Biochemist: A proline sits at the start of an alanine-rich helix on our target, a DUF1643 domain-containing protein from Alphaproteobacteria. How does the 80-residue minibinder meet it?

The target sequence is: MRAVFSACGTYRYRLERDAPDETSGGPVAFVMLNPSTADADRDDPTIRRVRILARGFGFGPIVVANLYALRASDPRALAAHPDPVGPQNAAHLAALAREGRDVVCAWGVHADPARAAATIALLGRAGARLWHLGLTKAGAPRHPLYVPRDVPLTPLSPA

The starting binder is: SSAFLDFFRDTRFSKAQLKYFERYAKGYARYKKRELRRKIREAQKNGKDPEEIRRYKIRAAQYDQMMKDFRRVFKEYRKQ

Modelled complex:
Amino acid sequence: MRAVFSACGTYRYRLERDAPDETSGGPVAFVMLNPSTADADRDDPTIRRVRILARGFGFGPIVVANLYALRASDPRALAAHPDPVGPQNAAHLAALAREGRDVVCAWGVHADPARAAATIALLGRAGARLWHLGLTKAGAPRHPLYVPRDVPLTPLSPA
Amino acid sequence: SSAFLDFFRDTRFSKAQLKYFERYAKGYARYKKRELRRKIREAQKNGKDPEEIRRYKIRAAQYDQMMKDFRRVFKEYRKQ
């Protein structure tokens, strides 16, 4: 298990979880809104749900990344920070897209539409296949905690 | 904001992608404005500082401006 933080700890660019021993499925990435400050090196409720979902879809190793790399408990703090994305986040997102071909978009209603569009474009250019767990009424990809454990994996088709 | 407009201006999206992002932006703006209207009502009811209420109204107007900017960009893209 590994994580990539900025030197000061303000940003978490990447979180990795190994495949369960009983699975042989390929890798998957989940892209959510931003990391929590409470998720040191232990699974929080979100990561536990991501592992359940990934296993249900038949994936093995998991990478978690975010639209904003800023560690914050309250997503509203993103608007107050001068650089919530983080200087290395685009590079990490591009790398995870090239490593694994499947990316689940799951950032919820708080994501600025321009940031979401930028991330979708970046991941698509890097060759990723994009998925979601359902869309909110507003059209945002649903967060893992707000979907059933047996939710189908749906292609994110902007068409 | 100018960064918002520059991104959409510089990125080539398909017509279908633009339709999705227009729907997304509309939903986002409605959601944020609804939250702010609730905060304004509660602040007025509780006799909060008028400056706090004014700041909420300014934020709500920013979402109206965001939608005007999105509509202008999408109109330009549809012509091409």

Structural biologist: That is Pro113. From the binder's second helix, Tyr24, Ala25 and Tyr28 gather around it, while Tyr20 and Tyr31 reach nearby target loops. Binder phenylalanines 4, 7, 8, 13 and 21 lie along the target helix. All structures and outcomes here are computed, not measured. Each design is compared with its parent, the best binder up to that point.

Biochemist: What happens with p.Arg23Gln and p.Tyr24Met together?

Structural biologist: Predicted affinity falls, so the parent stays. Tyr24 hydrogen-bonds to the target's Trp107 and Ala111 backbone. Methionine keeps the packing on Pro113 and Ala116 but loses those bonds and the Ala140 contact. Binder position 23 only grazes the target either way, though the pairing leaves the cause unresolved.

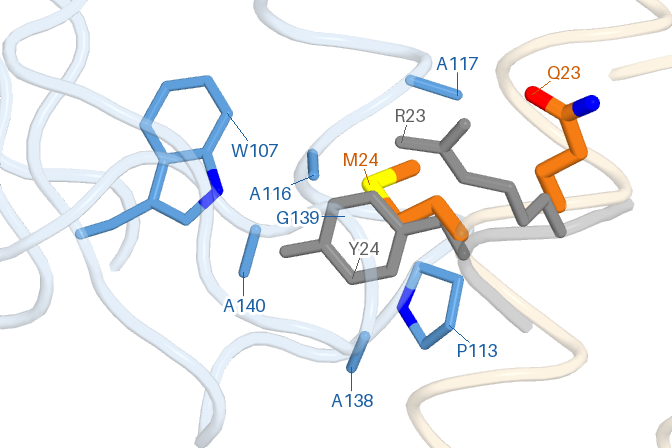
Substitutions p.Arg23Gln and p.Tyr24Met, with old side chains gray, new ones orange, and target residues including Trp107, Pro113 and Ala138 blue. Here and below, any dashes link polar atoms that lie close in one sampled model; the text follows the consensus of the predictions, so the two can differ.

Biochemist: And p.Arg23Lys alone?

Structural biologist: Computed binding is about level, and it isn't kept. Arginine brushes the target's Leu135, Ala138 and Gly139, lysine only Ala138, so little seems at stake.

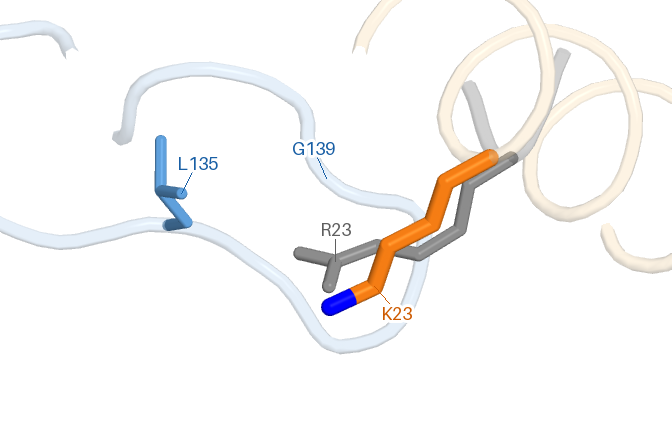
Substitution p.Arg23Lys near target Leu135 and Gly139.

Biochemist: What about p.Phe8Ile with p.Tyr28Lys?

Structural biologist: That design ranks far worse. In the parent, Phe8 rests on target Ala117 and Tyr28 covers His110 through Pro113. Both rings are removed, and the model cannot place the variant reliably, so I can't say which loss matters.

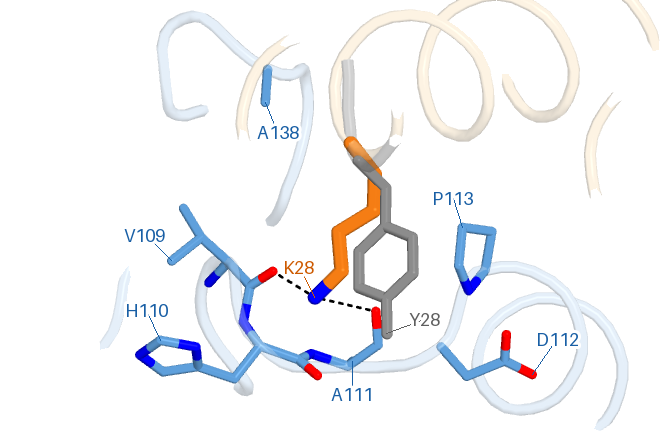
Substitution p.Tyr28Lys beside target Val109 through Pro113.

Biochemist: How does p.Tyr24Asn fare?

Structural biologist: It is much less likely to bind, by the model, and has no dependable binding geometry. A short, polar amide probably cannot replace the ring's packing against the target's nonpolar Pro113, Ala116 and Ala140.

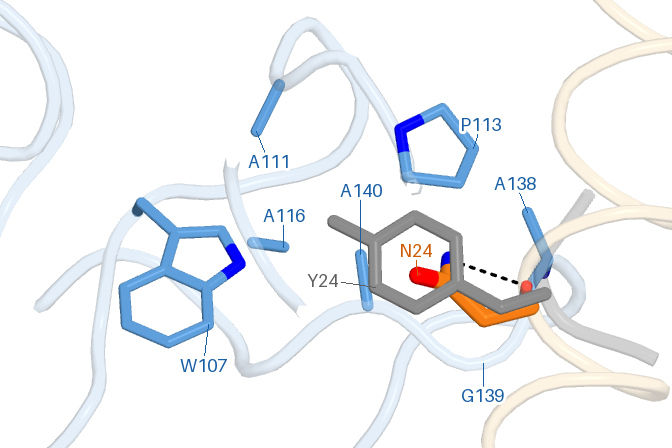
Substitution p.Tyr24Asn among target Trp107, Pro113, Ala116 and Ala140.

Biochemist: And p.Phe4Tyr with p.Tyr20Gln?

Structural biologist: Computed binding goes down sharply. The parent's Phe4 lies on target Ala114, and its Tyr20 hydrogen-bonds to the Gly139 backbone. Both substitutions add polarity, but the new arrangement is too uncertain to interpret.

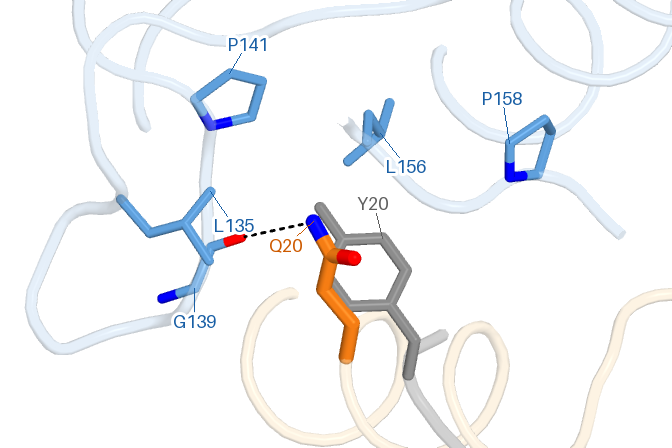
Substitution p.Tyr20Gln near target Leu135, Gly139 and Leu156.

Biochemist: What does p.Phe21Leu do?

Structural biologist: Predicted affinity rises, and this becomes the parent. Leucine keeps the contact with target Ala117 and gives up Ile120, while binder Tyr20 gains packing on Ile120 and Leu135. The smaller side chain may let its neighbor settle closer.

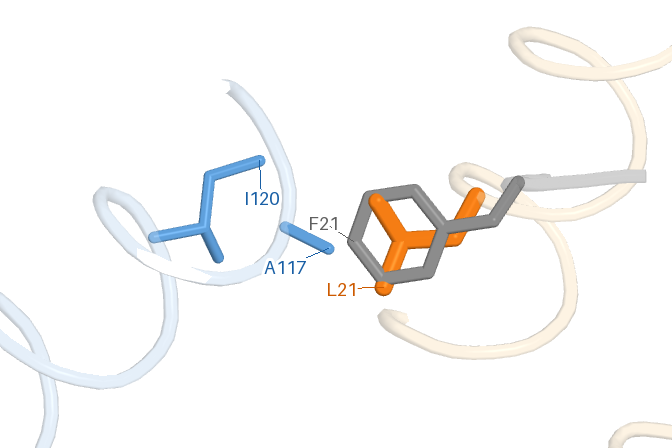
Substitution p.Phe21Leu beside target Ala117 and Ile120.

Biochemist: How about p.Tyr20Met?

Structural biologist: The predicted effect is negative. Tyrosine touches the target's Ile120, Leu135 and Leu156 and bonds to the Gly139 backbone; methionine retains only Leu156. Binder Tyr24 picks up target Pro141, but that apparently doesn't make up for the missing ring.

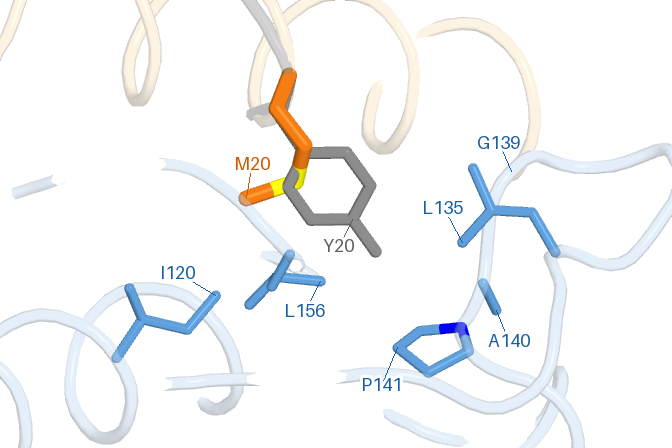
Substitution p.Tyr20Met among target Ile120, Leu135, Gly139 and Leu156.

Biochemist: What comes of reversing a charge with p.Asp6Arg?

Structural biologist: The ranking hardly moves, and the parent stays. Neither side chain makes a lasting target contact from this spot on the binder's first helix.

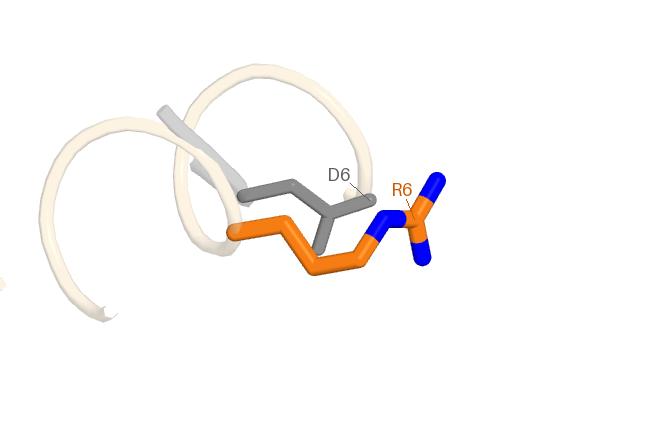
Substitution p.Asp6Arg, with no target residue close enough to draw.

Biochemist: And p.Phe7Leu with p.Gln17Met?

Structural biologist: Computed binding goes up, and both carry forward. Leu7 covers target Ala117 and Ala118 as phenylalanine does. Where Gln17 merely skims Ile120 and Ser157, Met17 packs against them and Leu156. Binder Thr11 gains target Ala121, although Phe13 leaves Ala117 and Tyr20 leaves Ile120. Methionine's nonpolar packing is a plausible reason, but neither substitution is isolated.

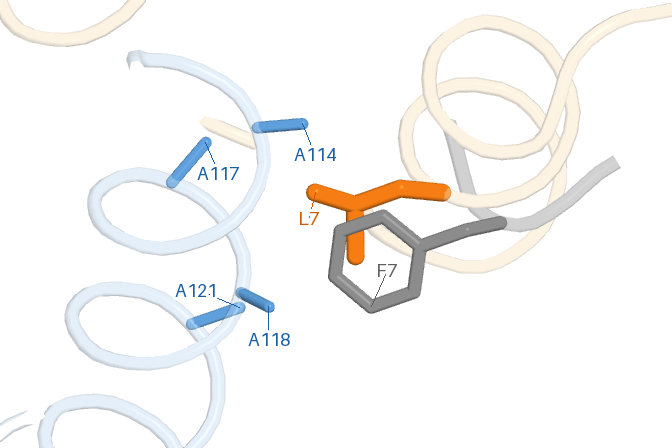
Substitution p.Phe7Leu along target Ala114, Ala117, Ala118 and Ala121.

Biochemist: What about p.Tyr20Asn with p.Tyr24Glu?

Structural biologist: Predicted affinity falls steeply, and no trustworthy complex emerges. The parent's rings cover largely nonpolar target surface, including Leu135, Leu156, Trp107 and Pro113. Burying an amide and a carboxylate there would probably cost them favorable interactions with water.

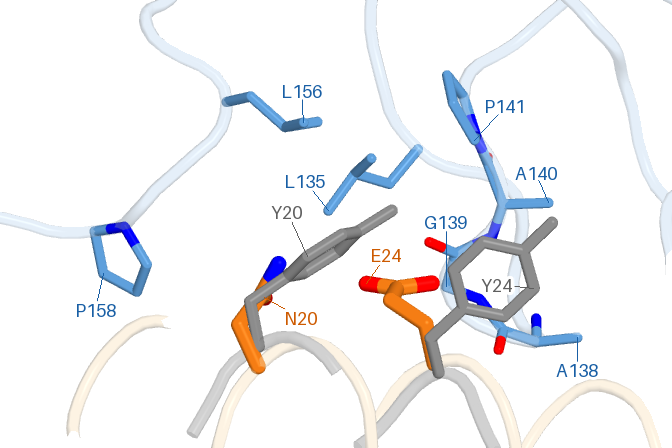
Substitutions p.Tyr20Asn and p.Tyr24Glu, laid onto the parent's pose near target Leu135, Ala140 and Leu156.

Biochemist: How does p.Gly27Phe do?

Structural biologist: It ranks worse. Phenylalanine packs against target Ala138, which glycine scarcely reaches, but binder Tyr24 loses its packing on Trp107 and Tyr31 loses Val109. Although Tyr20 gains packing on target Gly139, the added bulk may unsettle its other neighbors.

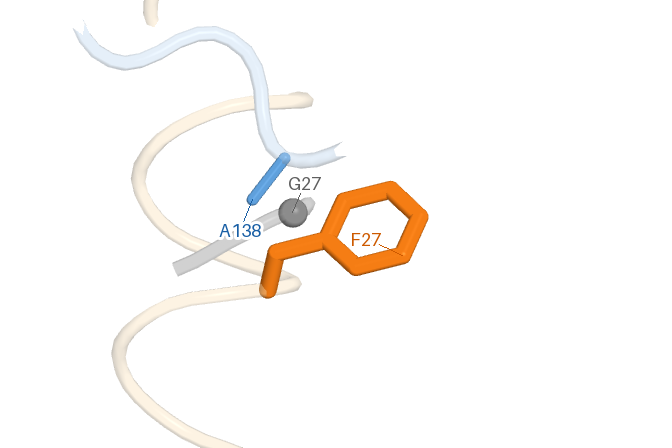
Substitution p.Gly27Phe beside target Ala138.

Biochemist: And p.Tyr31Phe?

Structural biologist: The predicted effect is roughly neutral, so tyrosine stays. Phenylalanine keeps target Val109 and adds His110, suggesting that the hydroxyl contributes little.

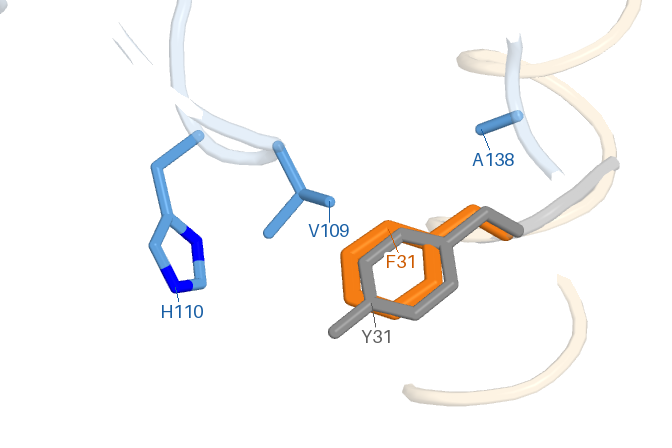
Substitution p.Tyr31Phe near target Val109 and His110.

Biochemist: What about the same exchange in p.Tyr20Phe?

Structural biologist: Predicted affinity holds about steady, and the parent is unchanged. The bond to the target's Gly139 backbone disappears, but the ring still meets Leu135 and Leu156 and adds Pro141. Set beside the methionine result, this suggests the ring matters more than the hydrogen bond.

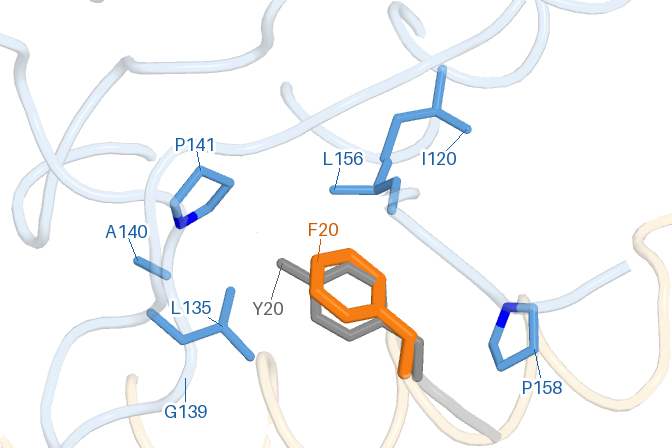
Substitution p.Tyr20Phe among target Leu135, Gly139, Pro141 and Leu156.

Biochemist: What does p.Tyr24Met do on its own?

Structural biologist: This design is more likely to bind, by the model, and becomes the parent. Methionine gives up the target's Trp107, Ala111 and Ala140 but keeps Pro113 and Ala116, while binder Phe4 gains Pro113 and Ala117. Nonpolar packing seems sufficient here. The earlier design containing this substitution also carries p.Arg23Gln and has a different parent, and either could explain the reversal.

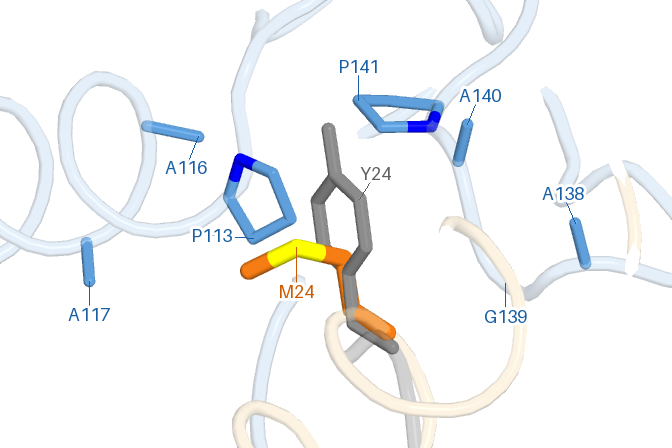
Substitution p.Tyr24Met near target Pro113, Ala116 and Ala140.

Biochemist: And p.Met17Gln with p.Tyr28Trp?

Structural biologist: Computed binding goes down. Glutamine trades methionine's packing for glancing contact with target Ile120 and Ser157. Tryptophan keeps Pro113 and bonds to the Ala111 backbone, but no longer packs against Ala111 or Asp112. Binder Phe70 also loses Pro113. Either substitution could be responsible.

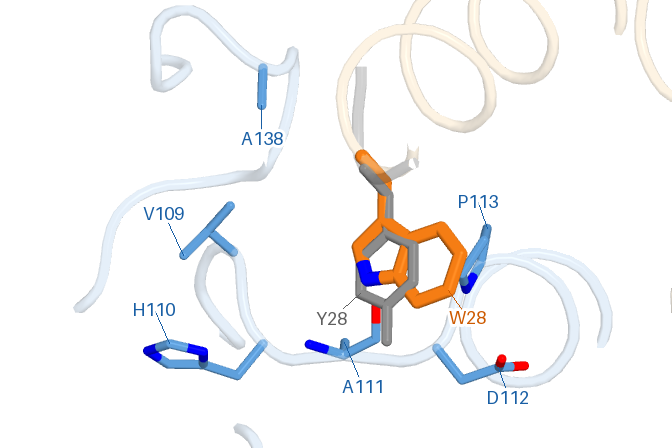
Substitution p.Tyr28Trp beside target Ala111, Asp112 and Pro113.

Biochemist: How does p.Tyr28Ala fare?

Structural biologist: The predicted effect is strongly negative. Alanine reaches target Pro113 but not Ala111 or Asp112. The binder's Lys32 and Tyr63 form new hydrogen bonds to the His110 backbone and Asp112, respectively, while its Phe4 leaves Pro113 and its Thr11 loses a bond to target Arg125. The new bonds apparently cannot replace the ring's broad coverage.

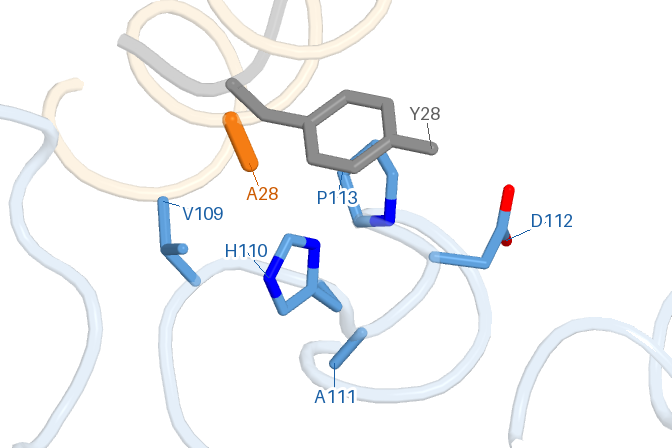
Substitution p.Tyr28Ala beside target Val109 through Pro113.

Biochemist: What happens with p.Ala3Glu and p.Tyr20Met?

Structural biologist: The pair ranks worse. Glu3 loses alanine's faint touch on target Ala114. Met20 meets Leu135, Pro141 and Leu156 without the Gly139 bond. Elsewhere, binder Phe8, Phe13 and Ser14 gain contacts while Phe4 and Thr11 lose some. The tolerated Phe20 has the same partners as Met20, so contacts alone don't explain the drop.

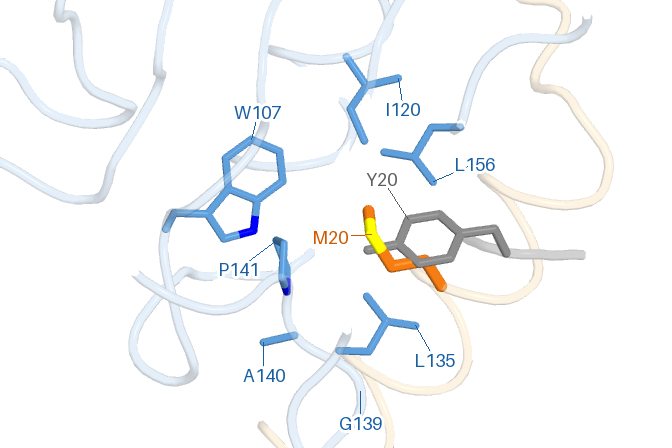
Substitution p.Tyr20Met among target Leu135, Gly139, Pro141 and Leu156.

Biochemist: And p.Tyr28Arg?

Structural biologist: Predicted affinity falls a long way. Arginine hydrogen-bonds to the target backbone at Val109 and Ala111 and still lies against Ala111 and Pro113. However, the Asp112 packing goes, as does binder Phe70's contact with Pro113. A flexible, charged chain seems a poor replacement for a flat ring against proline.

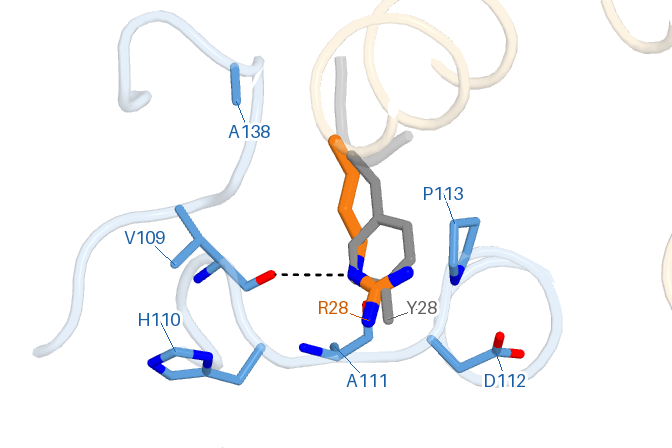
Substitution p.Tyr28Arg near target Val109, Ala111, Asp112 and Pro113.

Biochemist: Which design comes out best overall?

Structural biologist: The one carrying p.Phe7Leu, p.Gln17Met, p.Phe21Leu and p.Tyr24Met. It ranks far better than the start, and its interface is confidently predicted.

Its sequence is: SSAFLDLFRDTRFSKAMLKYLERMAKGYARYKKRELRRKIREAQKNGKDPEEIRRYKIRAAQYDQMMKDFRRVFKEYRKQ

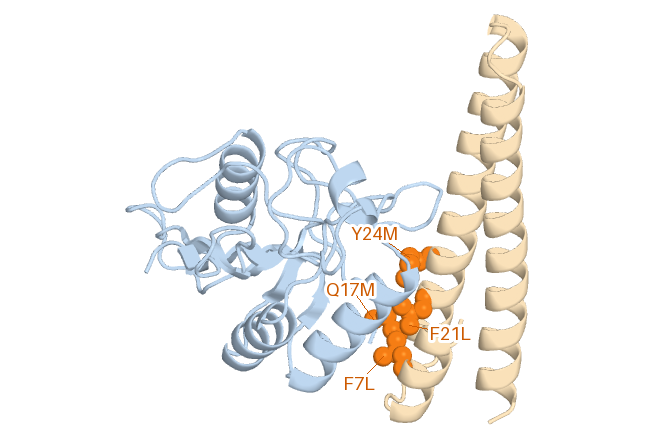
The whole final complex, with the target pale blue, the binder pale orange, and side chains that differ from the start as orange spheres.

Biochemist: So what does this target want from a binder?

Structural biologist: The predictions favor nonpolar coverage of Pro113 and its helix. Binder Phe4, Met24, Tyr28 and Phe70 surround the proline, Leu7 and Leu21 cover target Ala117, and Thr11 and Phe13 meet Ala121. On the binder, the preference is for tyrosine at 28, tyrosine or phenylalanine at 20 and 31, and leucine over phenylalanine at 21. Methionine suits 24 in this background, and probably 17, facing target Ile120 and Leu156, though that evidence comes only from paired substitutions.

The predictions argue against short polar or charged side chains at 24, and probably amides at 20, as well as phenylalanine at 27 and alanine or arginine at 28. The single changes at 6 and 23 make little difference. At this site, modelled affinity seems to depend more on well-fitted packing than on extra hydrogen bonds.